A phenylalanine on a β-strand, set among acidic residues, marks the binding site on this DUF551 domain-containing protein from Prevotella. The binder is a 91-residue minibinder that meets it with an N-terminal loop and helices 1 and 3. All structures here are computer models, and every effect on binding is predicted from them rather than measured.

Target sequence: MTMDKMIEQAAREYADVANPYLLGEEMELVRNAFEAGAEWALANQWHSIENGDLPSEDKGDLDDLQFIVITKDGNQFLAYYATWDDENGMVHCEFCDDCEFILDVAYWCEIPKFNEKGGE

Starting binder: GRAGFLRLSDVPPSLRERFAAEKRRLVEQARNLDDDTIRRFLDAMERVIRDYLREQGIDIGSPENRELVEALRSQGRRLVERIVREARRAQ

Predicted structure:
Amino acid sequence: MTMDKMIEQAAREYADVANPYLLGEEMELVRNAFEAGAEWALANQWHSIENGDLPSEDKGDLDDLQFIVITKDGNQFLAYYATWDDENGMVHCEFCDDCEFILDVAYWCEIPKFNEKGGE
Amino acid sequence: GRAGFLRLSDVPPSLRERFAAEKRRLVEQARNLDDDTIRRFLDAMERVIRDYLREQGIDIGSPENRELVEALRSQGRRLVERIVREARRAQ
């Protein structure tokens, strides 16, 4: 199941309990359900390289984005998804650490842009 | 790593630490990114690479080490390019 489908299911479950006639206890249940859905969505942000999940270039310039990655030996890094052309003109994409060494990544997740939403 | 790129799992931790230490030093100096400053950054990475290779007993001039030396130099260039890109974005 994709992340988009999981978020869609959580939103649908929230809508099912969002009744305009809710009272104090019922409103708290709706709030808790929404928080559980958000926590579930955050927990399911991990992508598996083994499953072929790679960062999408159609969402902007990946050179500017940072990721949290888990290497195959279990270490956590802050990483970039670097793109370069080799001497034959072929394009390569790899996760790299902050010193441009290539990481053997098993899992990765996006880091949400904090300032876009933190001001509300 | 083909084409002059190094995987972290293929290098000793001491090499990565040397690159990280020099990156920290160069980032502190990245206030005016003219061509002279960028050239100095590239020279700094060349010195880091040479010091590392000398300690490992690796002859920079030997043809048998050419691919390793080229990979390390490519790594140094990419690090400088990252520093420059990040510094320009912050200005």

Each mutant is built on, and compared with, the reference: the best design so far, initially the starting binder. Edits are always in the binder, and target residues are labelled as such.

Mutant 1 is L8Y/K23Y. L8 rests against target F77, F101 and L103, and K23 hydrogen-bonds to the backbone of target D98. The modelled interaction gets much weaker. Y8 keeps the leucine's partners, but Y23 only grazes target D98, and the binder shifts, losing polar contacts from R7, S9 and R16. Extra bulk at either position may displace it.

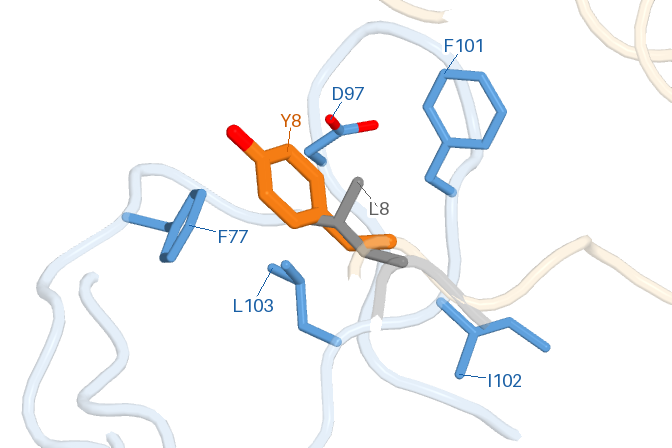
L8Y beside target F77, F101 and L103, with the old side chain gray, the new one orange and target residues blue. These views use one predicted model apiece and draw its polar contacts as dashes; the description keeps to bonds found in a majority of the models.

Mutant 2 is R7H/F19Y. R7 forms salt bridges with target E94 and D104, while F19 lies against target C99 and F101. The result is a weaker modelled interaction, in a different pose. Y19 finds a hydrogen bond to target D97, but H7, shorter and largely uncharged, loses the salt bridges, which probably outweighs that gain.

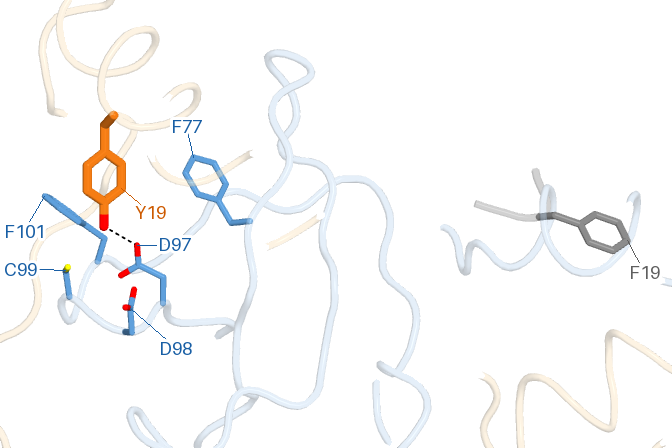
F19Y near target F77, D97 and F101, with the old binder overlaid on the new pose.

Mutant 3, L8Y/S9D/Q75A, alters the hydrophobic contact of L8, the hydrogen bond from S9 to target D104, and the bonds from Q75 to the backbone of target C99 and E100. The modelled interaction weakens sharply. No reliable pose emerges, though tyrosine may crowd position 8 and D9 could repel target D104.

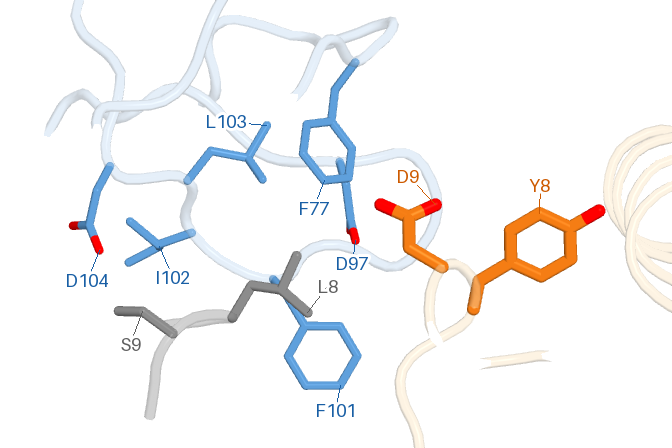
L8Y and S9D overlaid on the reference pose, near target F77, F101 and D104.

In mutant 4, F5I/S9H/E86W, the edits replace F5, which contacts target W84 and I102, along with S9 and E86, hydrogen-bonded to target D104 and Y80 respectively. The modelled interaction gets weaker. I5 trades target W84 for H92, and neither hydrogen bond survives. R7 also loses target E94 and binder E70 approaches the like-charged target E87, so poorer electrostatics may contribute.

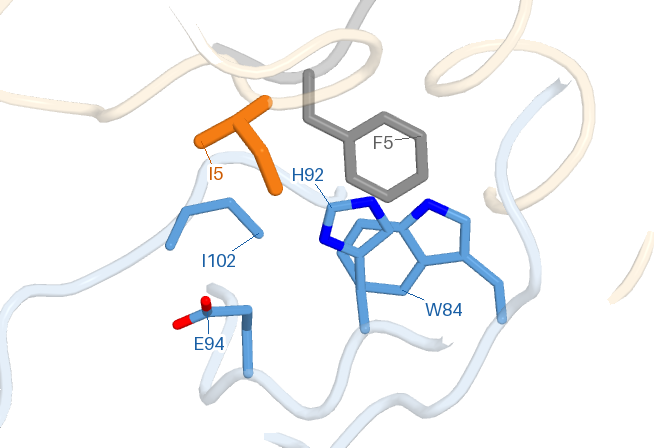
F5I among target W84, H92 and I102.

Mutant 5 is R16S/F19L. Both original residues touch target F101, and R16 also pairs with target D97 and D98. Here the modelled interaction is far weaker, with no dependable pose. The smaller side chains presumably sacrifice both charge pairing and cover for the target's ring.

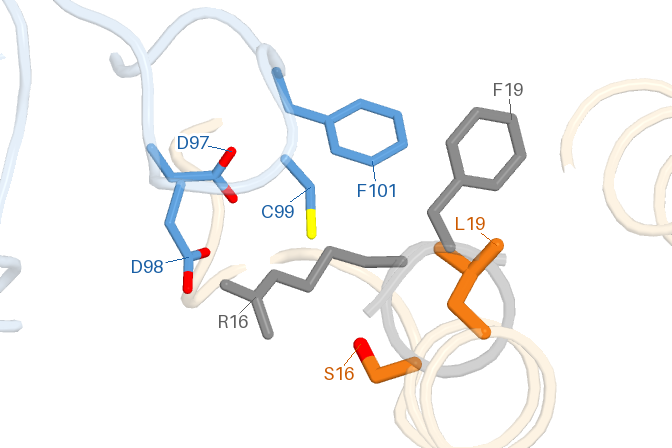
R16S and F19L overlaid on the reference pose, beside target D97, D98 and F101.

Mutant 6, F5R/E86Q, changes the ring lying on target W84 and I102 and the glutamate bonded to target Y80. The modelled interaction gets stronger. R5 keeps the ring's partners and adds a salt bridge to target E100, while Q86 merely brushes target D64. Both edits make the binder more positive, which plausibly suits this acidic surface, and both pass into the new reference.

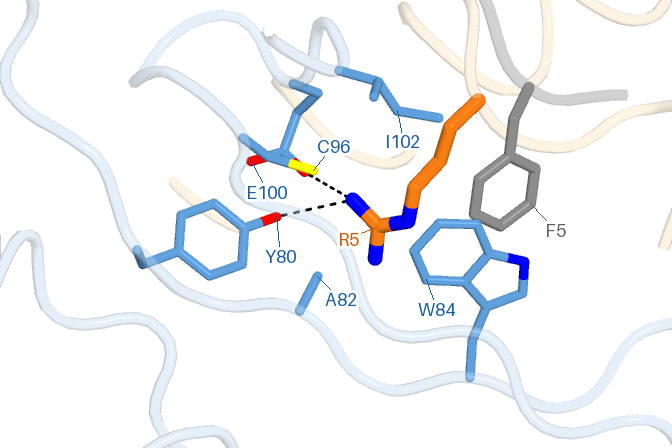
F5R near target W84, E100 and I102.

Mutant 7 is L6Y/A20V. L6 touches target F101 and pairs its backbone with target I102, whereas A20 just reaches target C99. A large drop in the modelled interaction follows. These contacts persist, but the binder moves and R16 loses its salt bridge to target D98. The larger side chains may fit poorly, although the contacts explain little of the drop.

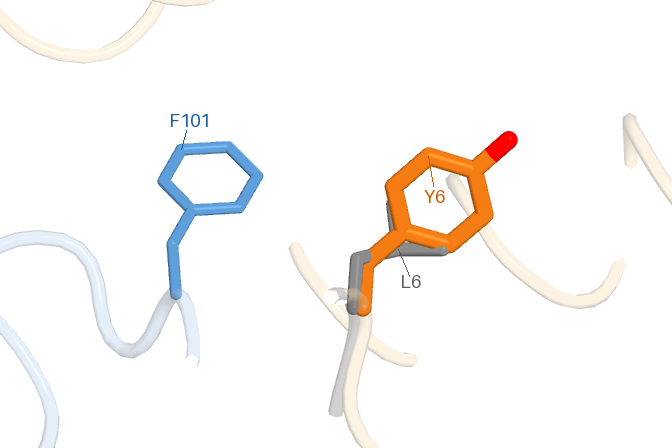
L6Y next to target F101.

In mutant 8, R2Q/V11A/R82G, the affected residues are R2, marginally touching target E87, V11, on target F101, and R82, which engages target D63, Y80 and E100. The modelled interaction weakens. Q2 and A11 keep their partners, but G82 makes almost no contact, and K23 loses a salt bridge to target D98. Binder R85 takes over pairing with target E100, perhaps cushioning the loss of R82.

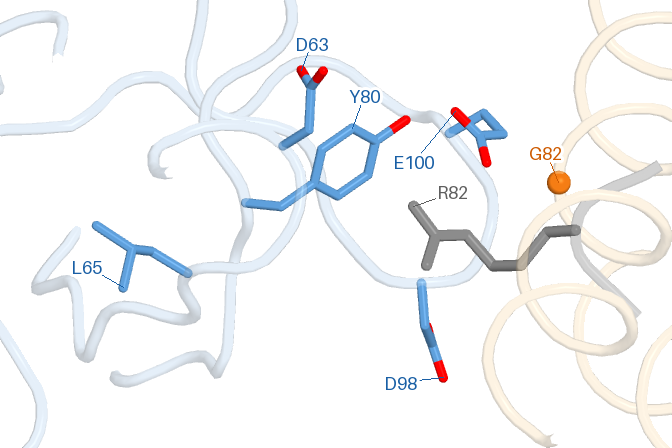
R82G near target D63, Y80 and E100.

Mutant 9, L6A/R16H/R89Y, replaces L6 on target F101, R16 at target D97 and D98, and R89, which pairs with target D64. The modelled interaction becomes much weaker, and no trustworthy pose is found. Losing positive charge and hydrophobic surface together is a likely cause.

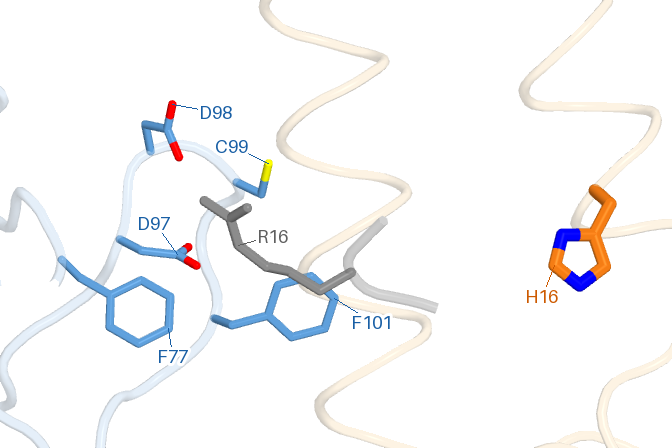
R16H overlaid on the reference pose, near target D97, D98 and F101.

Mutant 10 is R7D/R82H. R7 pairs with target E94 and D104, and R82 with target E100. This weakens the modelled interaction greatly and leaves the pose unresolved. D7 would face acids with an acid, and histidine probably lacks the reach and charge of R82.

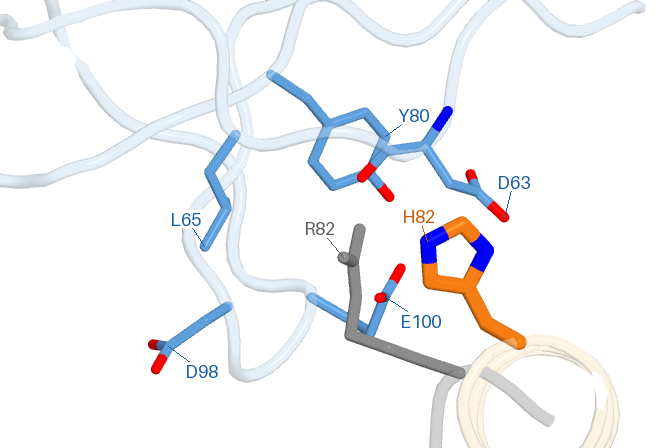
R82H overlaid on the reference pose, by target D63, Y80 and E100.

Mutant 11, R16L/Q75R, exchanges the arginine at target D97 and D98 and the glutamine bonded to the backbone of target C99 and E100. The modelled interaction is weaker. L16 still touches target F101 but forms no salt bridges, and R75 contacts target W84 and E100. Binder R78 gains a salt bridge to target E100 as R5 loses its own. The new arginine apparently cannot compensate for the missing one.

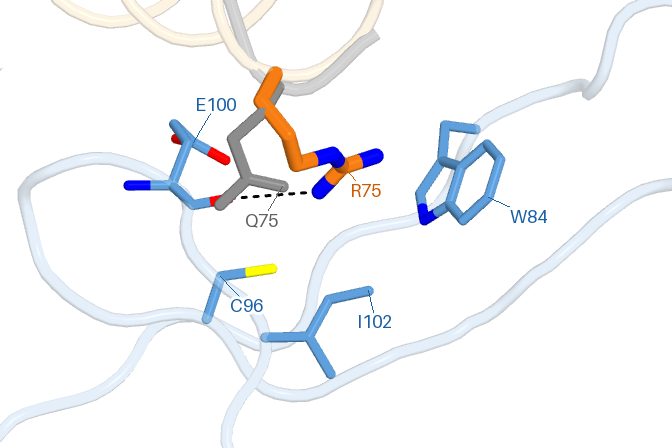
Q75R near target W84 and E100, with the old binder overlaid on the new pose.

Mutant 12 is R2I/R7L/R82K, replacing the arginines at target E87, at target E94 and D104, and at target D63, Y80 and E100. The modelled interaction falls off steeply, with no credible pose. L7 cannot form salt bridges, and K82 keeps the charge but may not reproduce arginine's hydrogen bonding.

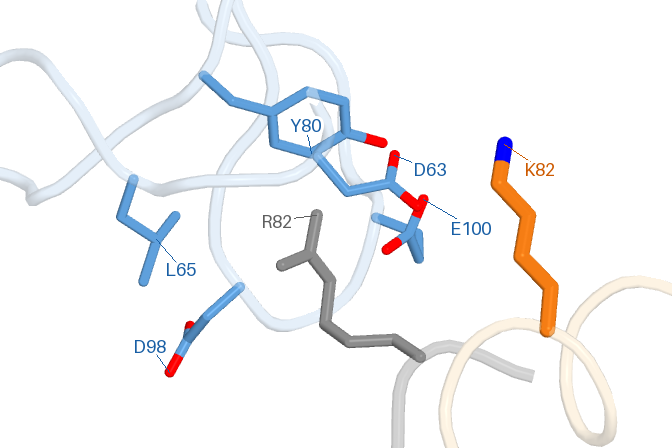
R82K overlaid on the reference pose, by target D63, Y80 and E100.

In mutant 13, L8I/Q75N/R85I, the original contacts are L8 with target F77, F101 and L103, Q75 with the backbone of target C99 and E100, and R85 with target D63. The modelled interaction gets weaker. I8 keeps its partners, but N75 loses the bond to target E100, I85 makes no lasting contact, and R16 lets go of target D98. The lost polar contacts seem the likeliest cause.

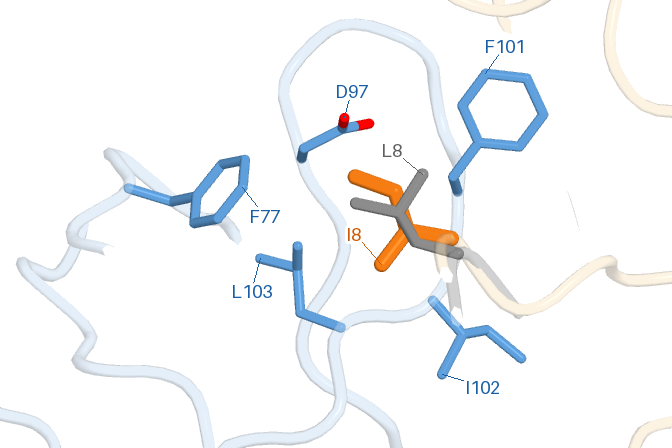
L8I against target F77, F101 and L103.

Mutant 14 is R7F/V11K/A20K. R7 pairs with target E94 and D104, V11 touches target F101, and A20 skims target C99. A much weaker modelled interaction results, without a reliable pose. Added positive charge evidently is not enough, perhaps because the lysines occupy nonpolar positions while F7 leaves the acids unpaired.

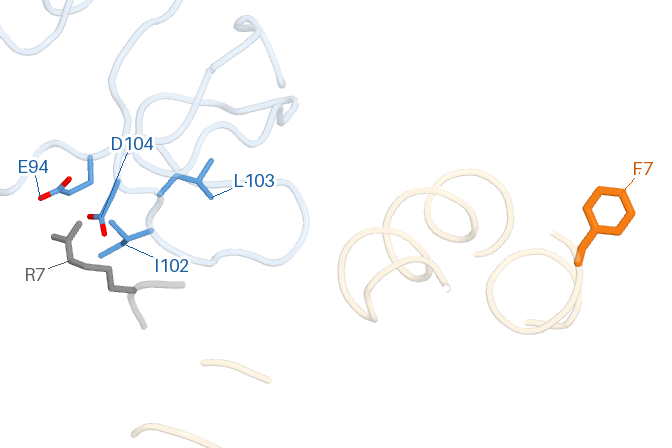
R7F overlaid on the reference pose, near target E94, I102 and D104.

Mutant 15 is A3N/K23R/Q75A. A3 has no lasting target contact, K23 forms a salt bridge with target D98, and Q75 bonds to the backbone of target C99 and E100. The modelled interaction strengthens. N3 stays off the target, while R23 keeps the salt bridge, lies against target D98 and bonds to its backbone. A75 hardly touches the target, but may make room for R78, which now engages both the backbone and the charge of target E100. No edit can be credited alone, and all three enter the reference.

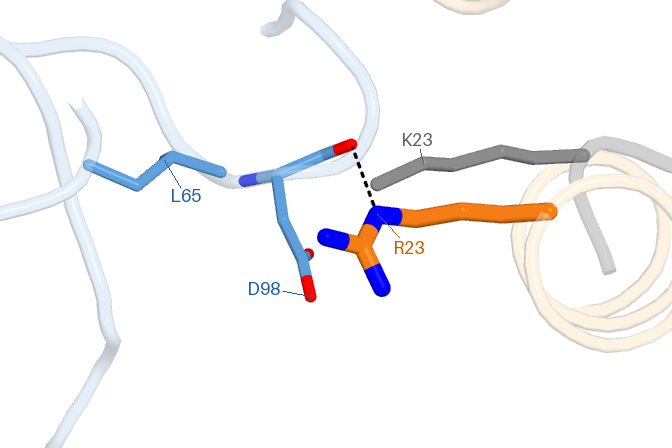
K23R beside target D98 and L65.

Mutant 16, L79V/Q86H, changes L79, which rests on target C99, and Q86, now lightly touching target L65. The modelled interaction is greatly weakened. The binder moves, placing V79 on target A10, E13 and F34 and H86 on target M3 and M6, outside the original site. Valine may be too short to hold target C99, and its β-branching is less suited to a helix.

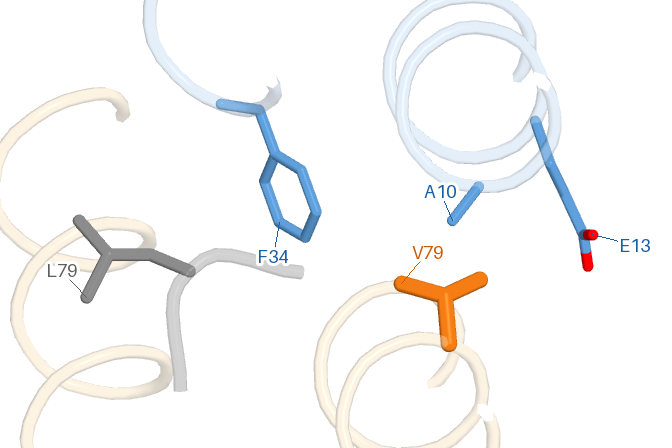
L79V near target A10, E13 and F34, with the old binder overlaid on the new pose.

Mutant 17 is A75L/L79V/R82Y. A75 grazes target E100, L79 covers target C99, and R82 links target D63, L65, Y80 and E100. The modelled interaction gets far weaker, and the pose is uncertain. Y82 cannot supply the salt bridges, and V79 may again fit poorly.

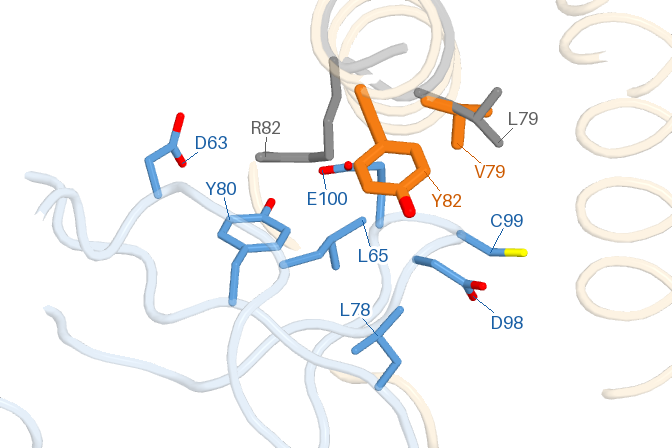
R82Y and L79V overlaid on the reference pose, near target D63, Y80, C99 and E100.

The best design overall is mutant 15, which carries A3N/F5R/K23R/Q75A/E86Q. Its modelled interaction is stronger than that of the starting binder, and its interface is predicted with confidence.

Final binder: GRNGRLRLSDVPPSLRERFAAERRRLVEQARNLDDDTIRRFLDAMERVIRDYLREQGIDIGSPENRELVEALRSAGRRLVERIVRQARRAQ

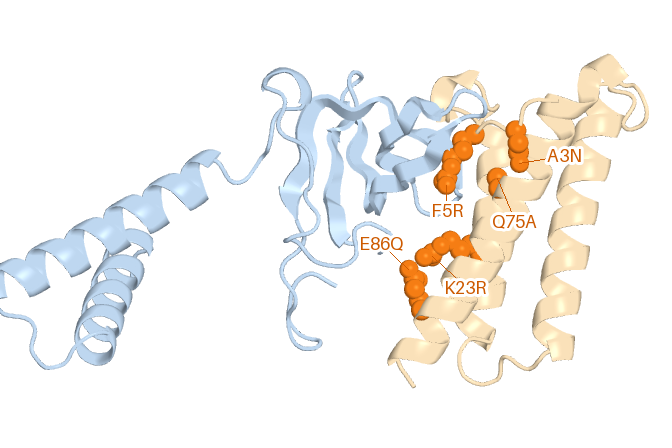
The final complex, with the target pale blue, the binder pale orange and side chains that differ from the start as orange spheres.

The predictions favor a hydrophobic center ringed by arginines. Binder L6, L8, V11 and F19 surround target F101, L79 covers target C99, and the backbone at positions 6 and 8 pairs with target I102. Around them, binder R7 meets target E94 and D104, R16 and R23 meet the target's D97–D98 pair, R78 and R82 meet target E100, and R82, R85 and R89 meet the target's D63–D64 pair. Binder R5 lies on target W84 and I102 and, in the final model, hydrogen-bonds to target Y80. Position 75 can be small and position 86 neutral.

The predictions argue against replacing R7, R16 or R82, and against tyrosine at 6 or 8, larger residues at 20 and valine at 79. Because every mutant combines edits, these are inferences from patterns. Taken together, they favor long, positive side chains placed directly opposite the target's acids, with the fit around target F101 left undisturbed.